# Side-chain replacements in a minibinder against a bacterial DNA polymerase beta-like region

Target, a bacterial DNA polymerase beta-like protein region: MDKNTVITAIIFFEKCLTDKGINISKIILFGSYANGTPDNESDVDLVIVSNDFDGKNIFERATLTKEAEILTIKKYLIPLDIITFSDKEFESQSINGEIIYDKTKKAA

Starting design, a 93-residue minibinder: SERLFAIIISLLIENFLRQWGKSINSKELISYLKKLKKARKSSPDLKDLKKSQLDAFKALKKVVKEKGTDEEYESFEKMYDFLFDRYEDYYNN

Predicted complex (target, then binder):
Amino acid sequence: MDKNTVITAIIFFEKCLTDKGINISKIILFGSYANGTPDNESDVDLVIVSNDFDGKNIFERATLTKEAEILTIKKYLIPLDIITFSDKEFESQSINGEIIYDKTKKAA
Amino acid sequence: SERLFAIIISLLIENFLRQWGKSINSKELISYLKKLKKARKSSPDLKDLKKSQLDAFKALKKVVKEKGTDEEYESFEKMYDFLFDRYEDYYNN
Repeated sequence: MDKNTVITAIIFFEKCLTDKGINISKIILFGSYANGTPDNESDVDLVIVSNDFDGKNIFERATLTKEAEILTIKKYLIPLDIITFSDKEFESQSINGEIIYDKTKKAA
Repeated sequence: SERLFAIIISLLIENFLRQWGKSINSKELISYLKKLKKARKSSPDLKDLKKSQLDAFKALKKVVKEKGTDEEYESFEKMYDFLFDRYEDYYNN
């Protein structure tokens, strides 16, 4: 899968999450697509950061993101591999990846 | 499409297996993650993929029941019931 197509799908995924009322702080692409080493079987590895995940377990978080994931897979046929953090959890993370969306840097 | 559902189901189960398997350092859950990922990427037969998904989901249910909070298990059961209700025909076909 072409990386530009992957980035387009991630932007669509972010829009789907936002349309469902989820306030996204960051989306980070990591793994093989971020490193420039993807093959035909590579998953798209994403970190999703949101305060809406705070106080929620992994199953509750999956409920918040499952529809957006389904819509994105239906449109782009891209297998997304999602890791979720609250903003507080993300502060202690060292993720080596490419920031695709950042709420604090978005121009109006 | 039945194949699209199979991909979505596998990715959801893999995400749970990864997070719980790493969080509690469970080699069993990581083993199921590897098997399911391999089946998703290489299996031409949906019956083999469906079986791998059910085996992985059963293993995850056991771990969440044994090591999760009551609230975590309740949330897992709601997700399981949602998937099973929607996918019972898929698994029985």

The site spanned helices, strands and loops of the target. Its helical part offered the hydrophobic residues I58, F59, A62, I70 and I73 alongside charged ones such as E60, K66, E67, E69 and K74. Strand residues D81 to T84 and loop residues including E41, D43, N57 and P79 completed it. The starting binder met this surface with side chains from four helices.

All structures and effects on binding described here were computed, and none was measured. Each candidate carried one or more replacements in the binder and was compared with the template, meaning the best design up to that point.

## The helical face of the target and its edges

E71S, in binder helix 4, was predicted to be neutral. The original glutamate lay near target E60, a like charge. Serine removed that pairing and only grazed target N57, while binder S75 gained a hydrogen bond and packing with target E60. The repulsion may have cost little at an edge where a flexible side chain could turn toward solvent. The starting design remained the template.

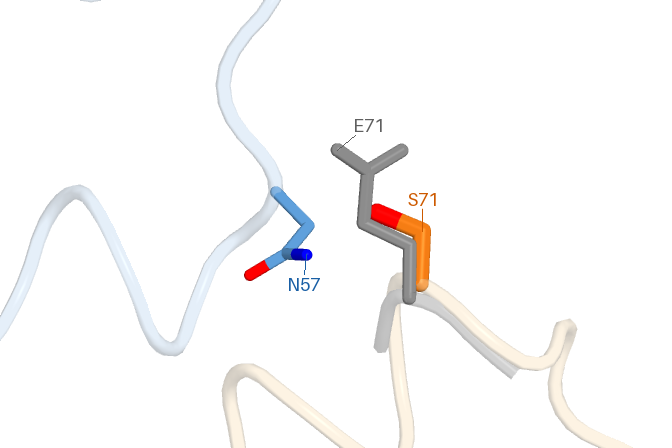
Binder replacement E71S near target N57, with the old side chain in gray, the new one in orange and target residues in blue. Here and below, any dashes link polar atoms that lie close in one sampled model; the discussion ignores those that don't recur across predictions.

L12R, in helix 1, also left predicted affinity about the same and was not retained. Leucine had made only marginal contact with target E69. Arginine formed a salt bridge to it, hydrogen-bonded to the backbone of target A62 and packed against A62 and K66. Elsewhere, binder M79 shifted from target A62 to F59, and binder L60 lost contact with F59. These shifts, or the cost of removing water from a charged group, may have offset the new bonds.

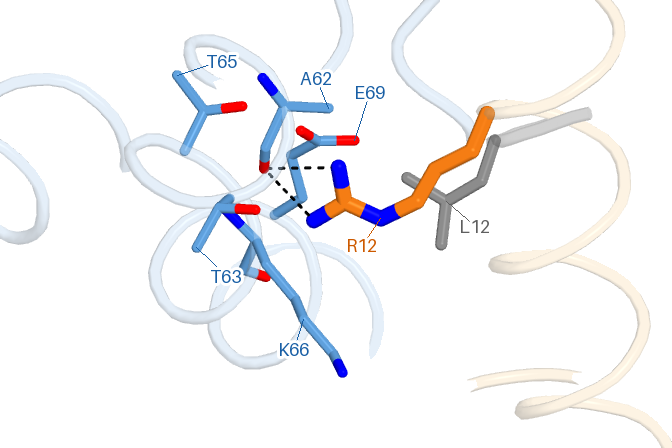
L12R with target A62, T63, T65, K66 and E69.

R40E in helix 2 and F82V in helix 4 were together predicted to be strongly deleterious. In the template, R40 formed a salt bridge with target D43 and F82 rested against target K66. The candidate could not be placed reliably on the target, so its contacts were unknown. Placing an acid near D43 and shortening the side chain beside K66 were both plausible causes, but the pair did not separate them.

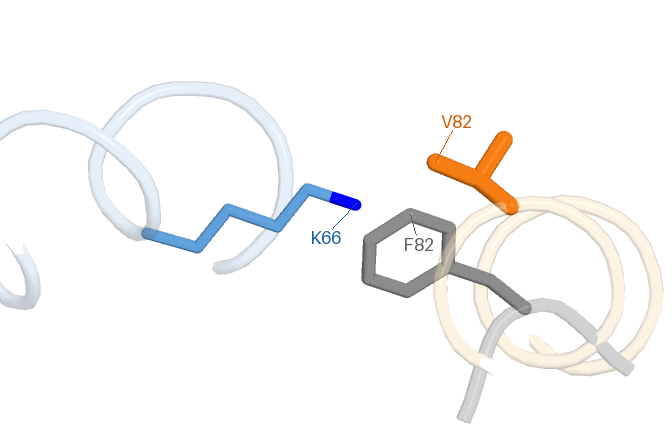
F82V with target K66.

## Peripheral positions and the acidic loop

The predicted effect of F57L in helix 3 with D70E in helix 4 was neutral, and the template was unchanged. Neither binder position made a consistent contact with the target before or after. Binder K41 gained a salt bridge to target D43, whereas binder M79 and F82 lost their packing on target A62 and K66, respectively. These indirect changes may have roughly balanced.

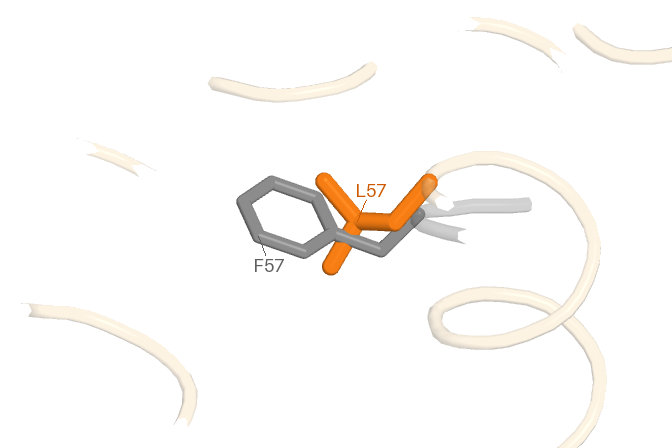
F57L, with no target residue near enough to be drawn.

K41H, in helix 2, made no appreciable difference to predicted affinity and was set aside. Lysine had only brushed target E41 and D43. Histidine packed against E41 and hydrogen-bonded to its backbone and to D43. A polar ring thus appeared compatible with this acidic loop, although bonds at an exposed site often do little more than replace bonds to water.

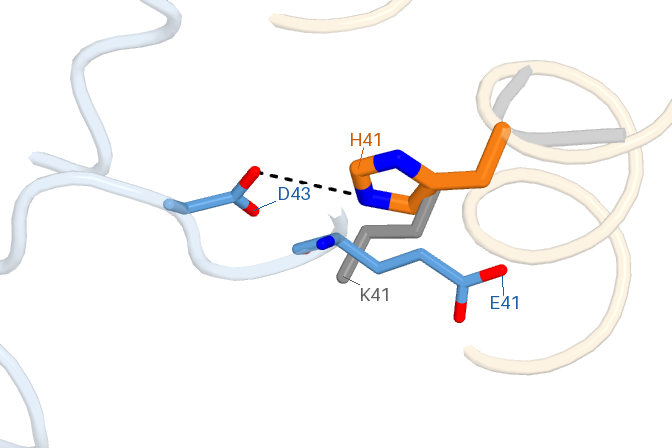
K41H with target E41 and D43.

## Around target I58 and F59

S75Y, in helix 4, was predicted to destabilize the complex. The template's serine hydrogen-bonded to target N57, and the tyrosine candidate yielded no dependable binding orientation. Tyrosine retains a hydroxyl but carries it much farther from the backbone, on a bulky ring. It may therefore have both missed N57 and crowded the neighboring surface.

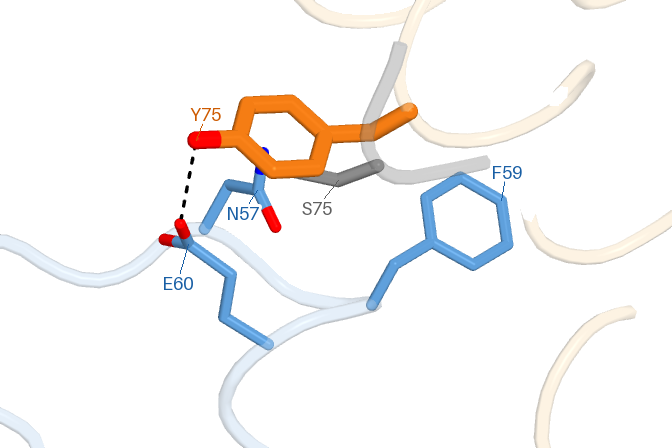
S75Y with target N57, F59 and E60.

W20F, in helix 1, was predicted to be beneficial. Phenylalanine packed against target I58 and F59, as tryptophan had, while binder R18 and Q19 each gained a hydrogen bond to the backbone of target I82. Some packing was lost, namely binder L4 on target I73, binder F16 on target I58 and binder L60 on target F59. The smaller ring may have let helix 1 settle more favorably against the target strand. This candidate became the template.

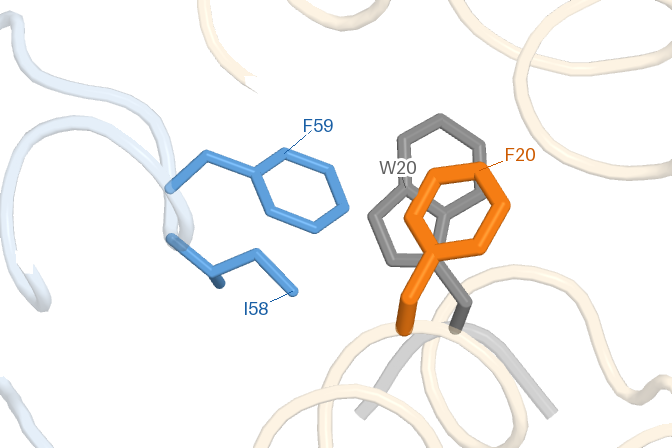
W20F with target I58 and F59.

Combining V64I in helix 3 with F76Y in helix 4 lowered predicted affinity. Both positions packed against target F59 before and after, so the contacts alone did not explain the decline. An extra methyl group could have crowded this hydrophobic cluster, or the tyrosine hydroxyl could have lacked a partner. Neither replacement was tested alone.

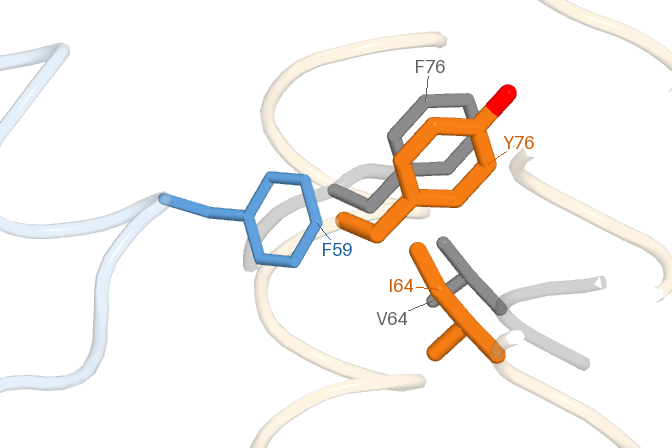
V64I and F76Y with target F59.

For K37A in helix 2 with F76W in helix 4, the predicted effect was strongly negative. K37 had supplied a salt bridge to target D43, and F76 had lain against target F59. No well-defined complex emerged for the candidate. Alanine could not preserve the charge pair, and tryptophan may have been too large for the space beside F59, but their separate contributions remained unknown.

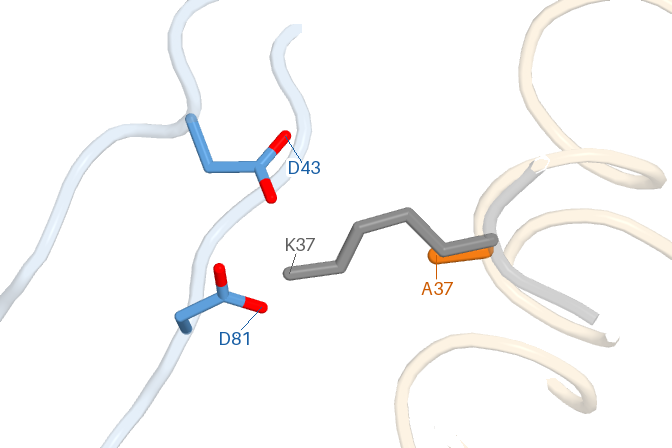
K37A with target D43 and D81.

## Polar contacts along the strand and loops

R18S in helix 1 with R40Y in helix 2 gave a much lower predicted affinity. In the template, R18 formed a salt bridge with target D81, hydrogen-bonded to the backbone of target I82 and packed on target I83, while R40 paired with target D43. The candidate's position on the target was too uncertain to assign contacts. Removing two positive charges opposite an acidic patch was a likely cause, although neither replacement could be singled out.

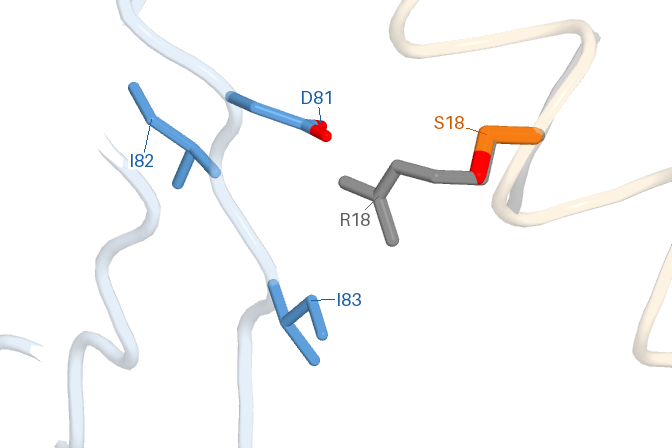
R18S with target D81, I82 and I83, with the candidate superimposed on the template's pose.

E72D, in helix 4, was predicted to be deleterious. Glutamate had packed against target N57, whereas aspartate formed a hydrogen bond to it. The charge was unchanged, which suggested that the reach and packing of the longer side chain were worth more than the new bond.

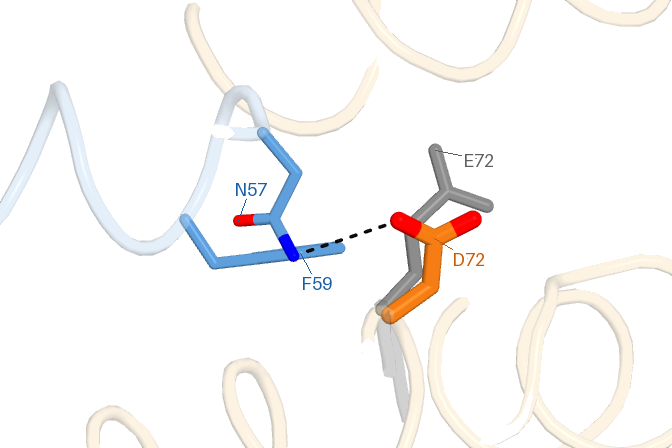
E72D with target N57 and F59.

The predicted effect of K41V, in helix 2, was negative. In the current template, lysine packed on target E41 and hydrogen-bonded to its backbone. Valine kept only the packing, and binder R18 also lost its bond to the backbone of target I82. Together with the neutral histidine result on the earlier template, this suggested a preference for a hydrogen-bond donor here. Valine's branched side chain is also less suited to a helix.

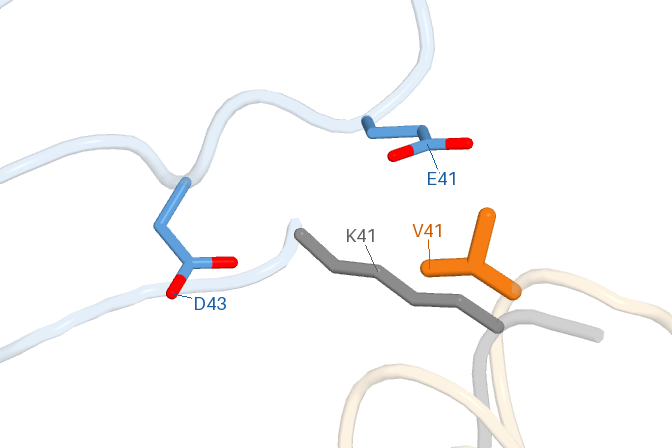
K41V with target E41 and D43.

## Helices 1 and 4 across the site

S23Q, in helix 1, raised predicted affinity and was added to the template. Serine had made no consistent contact with the target, and glutamine only just reached target I58. So light a contact did not readily explain the gain. Glutamine favors helical structure more than serine does and may have steadied this part of the binder.

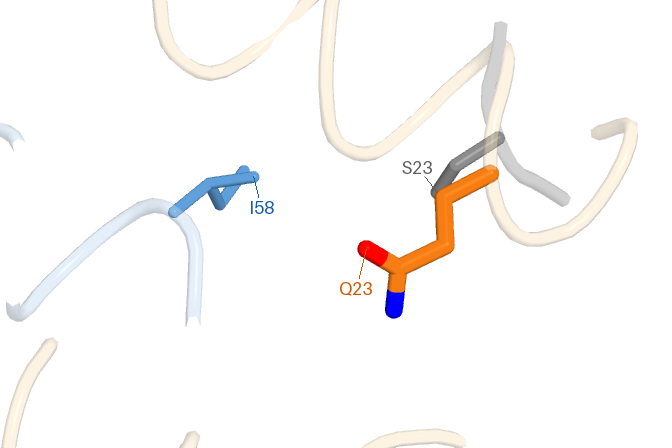
S23Q with target I58.

L11T in helix 1 with F82Y in helix 4 was predicted to stabilize the complex, and both were carried forward. Leucine had packed on target P79, and threonine reached both P79 and I73. Tyrosine kept the contact that phenylalanine had made with target K66. Binder L4 regained target I73, and binder L12 gained packing on K66. Binder R40 lost its salt bridge to target D43, while the like-charge neighbor of binder E14 changed from target D43 to D81. The pattern suggested a small repositioning of helix 1, but the benefit could be assigned only to the pair.

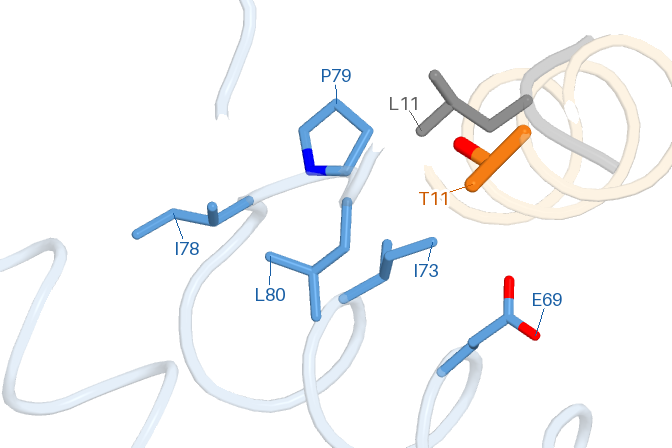
L11T with target E69, I73, I78, P79 and L80.

Q19I, in helix 1, was predicted to destabilize the complex substantially. In the template, glutamine packed against target I58 and hydrogen-bonded to both the backbone and the side chain of target T84. Isoleucine preserved the packing but could form neither bond. Binder L12 moved from target K66 to E69, and target D43 was again paired with binder R40 and close to binder E14. The restored salt bridge did not compensate, which pointed to the glutamine amide as an important anchor on the strand.

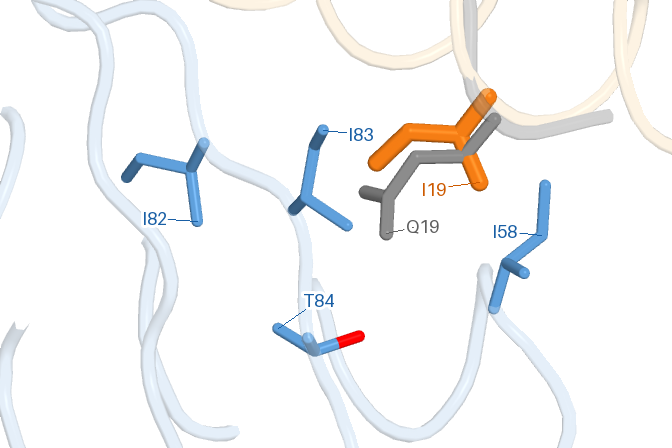
Q19I with target I58, I82, I83 and T84.

With F16M in helix 1 and E71S in helix 4, predicted affinity was higher, and both entered the template. Phenylalanine had contacted target F59 and A62, whereas methionine contacted only F59. Serine hydrogen-bonded to target N57, which glutamate had scarcely reached. Binder L12 gained packing on target E69 and I70, and binder Q19 on target I83. The flexible methionine may have allowed helix 1 to sit closer. However, E71S had been neutral alone only on an earlier template, so the gain could not be credited to F16M alone.

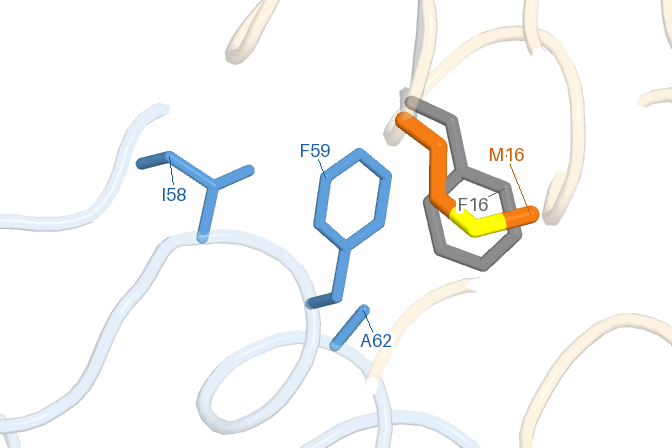
F16M with target I58, F59 and A62.

## The resulting interface and the target's preferences

The best design carried L11T, F16M, W20F, S23Q, E71S and F82Y. Its predicted affinity was much higher than that of the starting design, and its interface was modelled with confidence.

Final design: SERLFAIIISTLIENMLRQFGKQINSKELISYLKKLKKARKSSPDLKDLKKSQLDAFKALKKVVKEKGTDSEYESFEKMYDYLFDRYEDYYNN

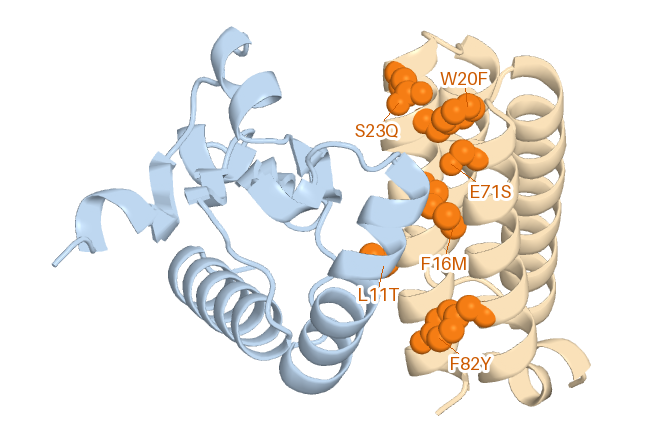
The final complex, with the target in pale blue, the binder in pale orange and side chains that differ from the start as orange spheres.

The predictions favored close hydrophobic packing without excess bulk. Target F59 was surrounded by binder M16, F20, L60, V64 and F76, with M79 nearby on target A62, T63 and K66. Phenylalanine was preferred to tryptophan at position 20, and both candidates that enlarged F76 fared worse, though each carried another replacement. Binder L4, I7, I8, T11 and L12 covered the second patch around target I70, I73 and P79. Binder Y82 supplied a ring against target K66 and a hydrogen bond to target E67.

Along the strand, the models favored polar side chains able to bond to the backbone. Binder Q19 engaged target T84, and binder N15, which was never varied, engaged target L80 and I82. The acidic patch at target D43 and D81 was met by the positive charges of binder R18, K37 and K41, with R40 packing on target P79. Near target N57, the best design used serines at binder positions 71 and 75 and the longer glutamate at 72.

The predictions argued against a hydrophobic replacement for Q19, valine at 41, a bulky ring at 75 and a shorter acid at 72. Paired replacements also cautioned against removing the basic residues facing the acidic patch. Additional polar contacts alone did not ensure a predicted gain, and several favored changes appeared to act by letting neighboring residues fit the target better.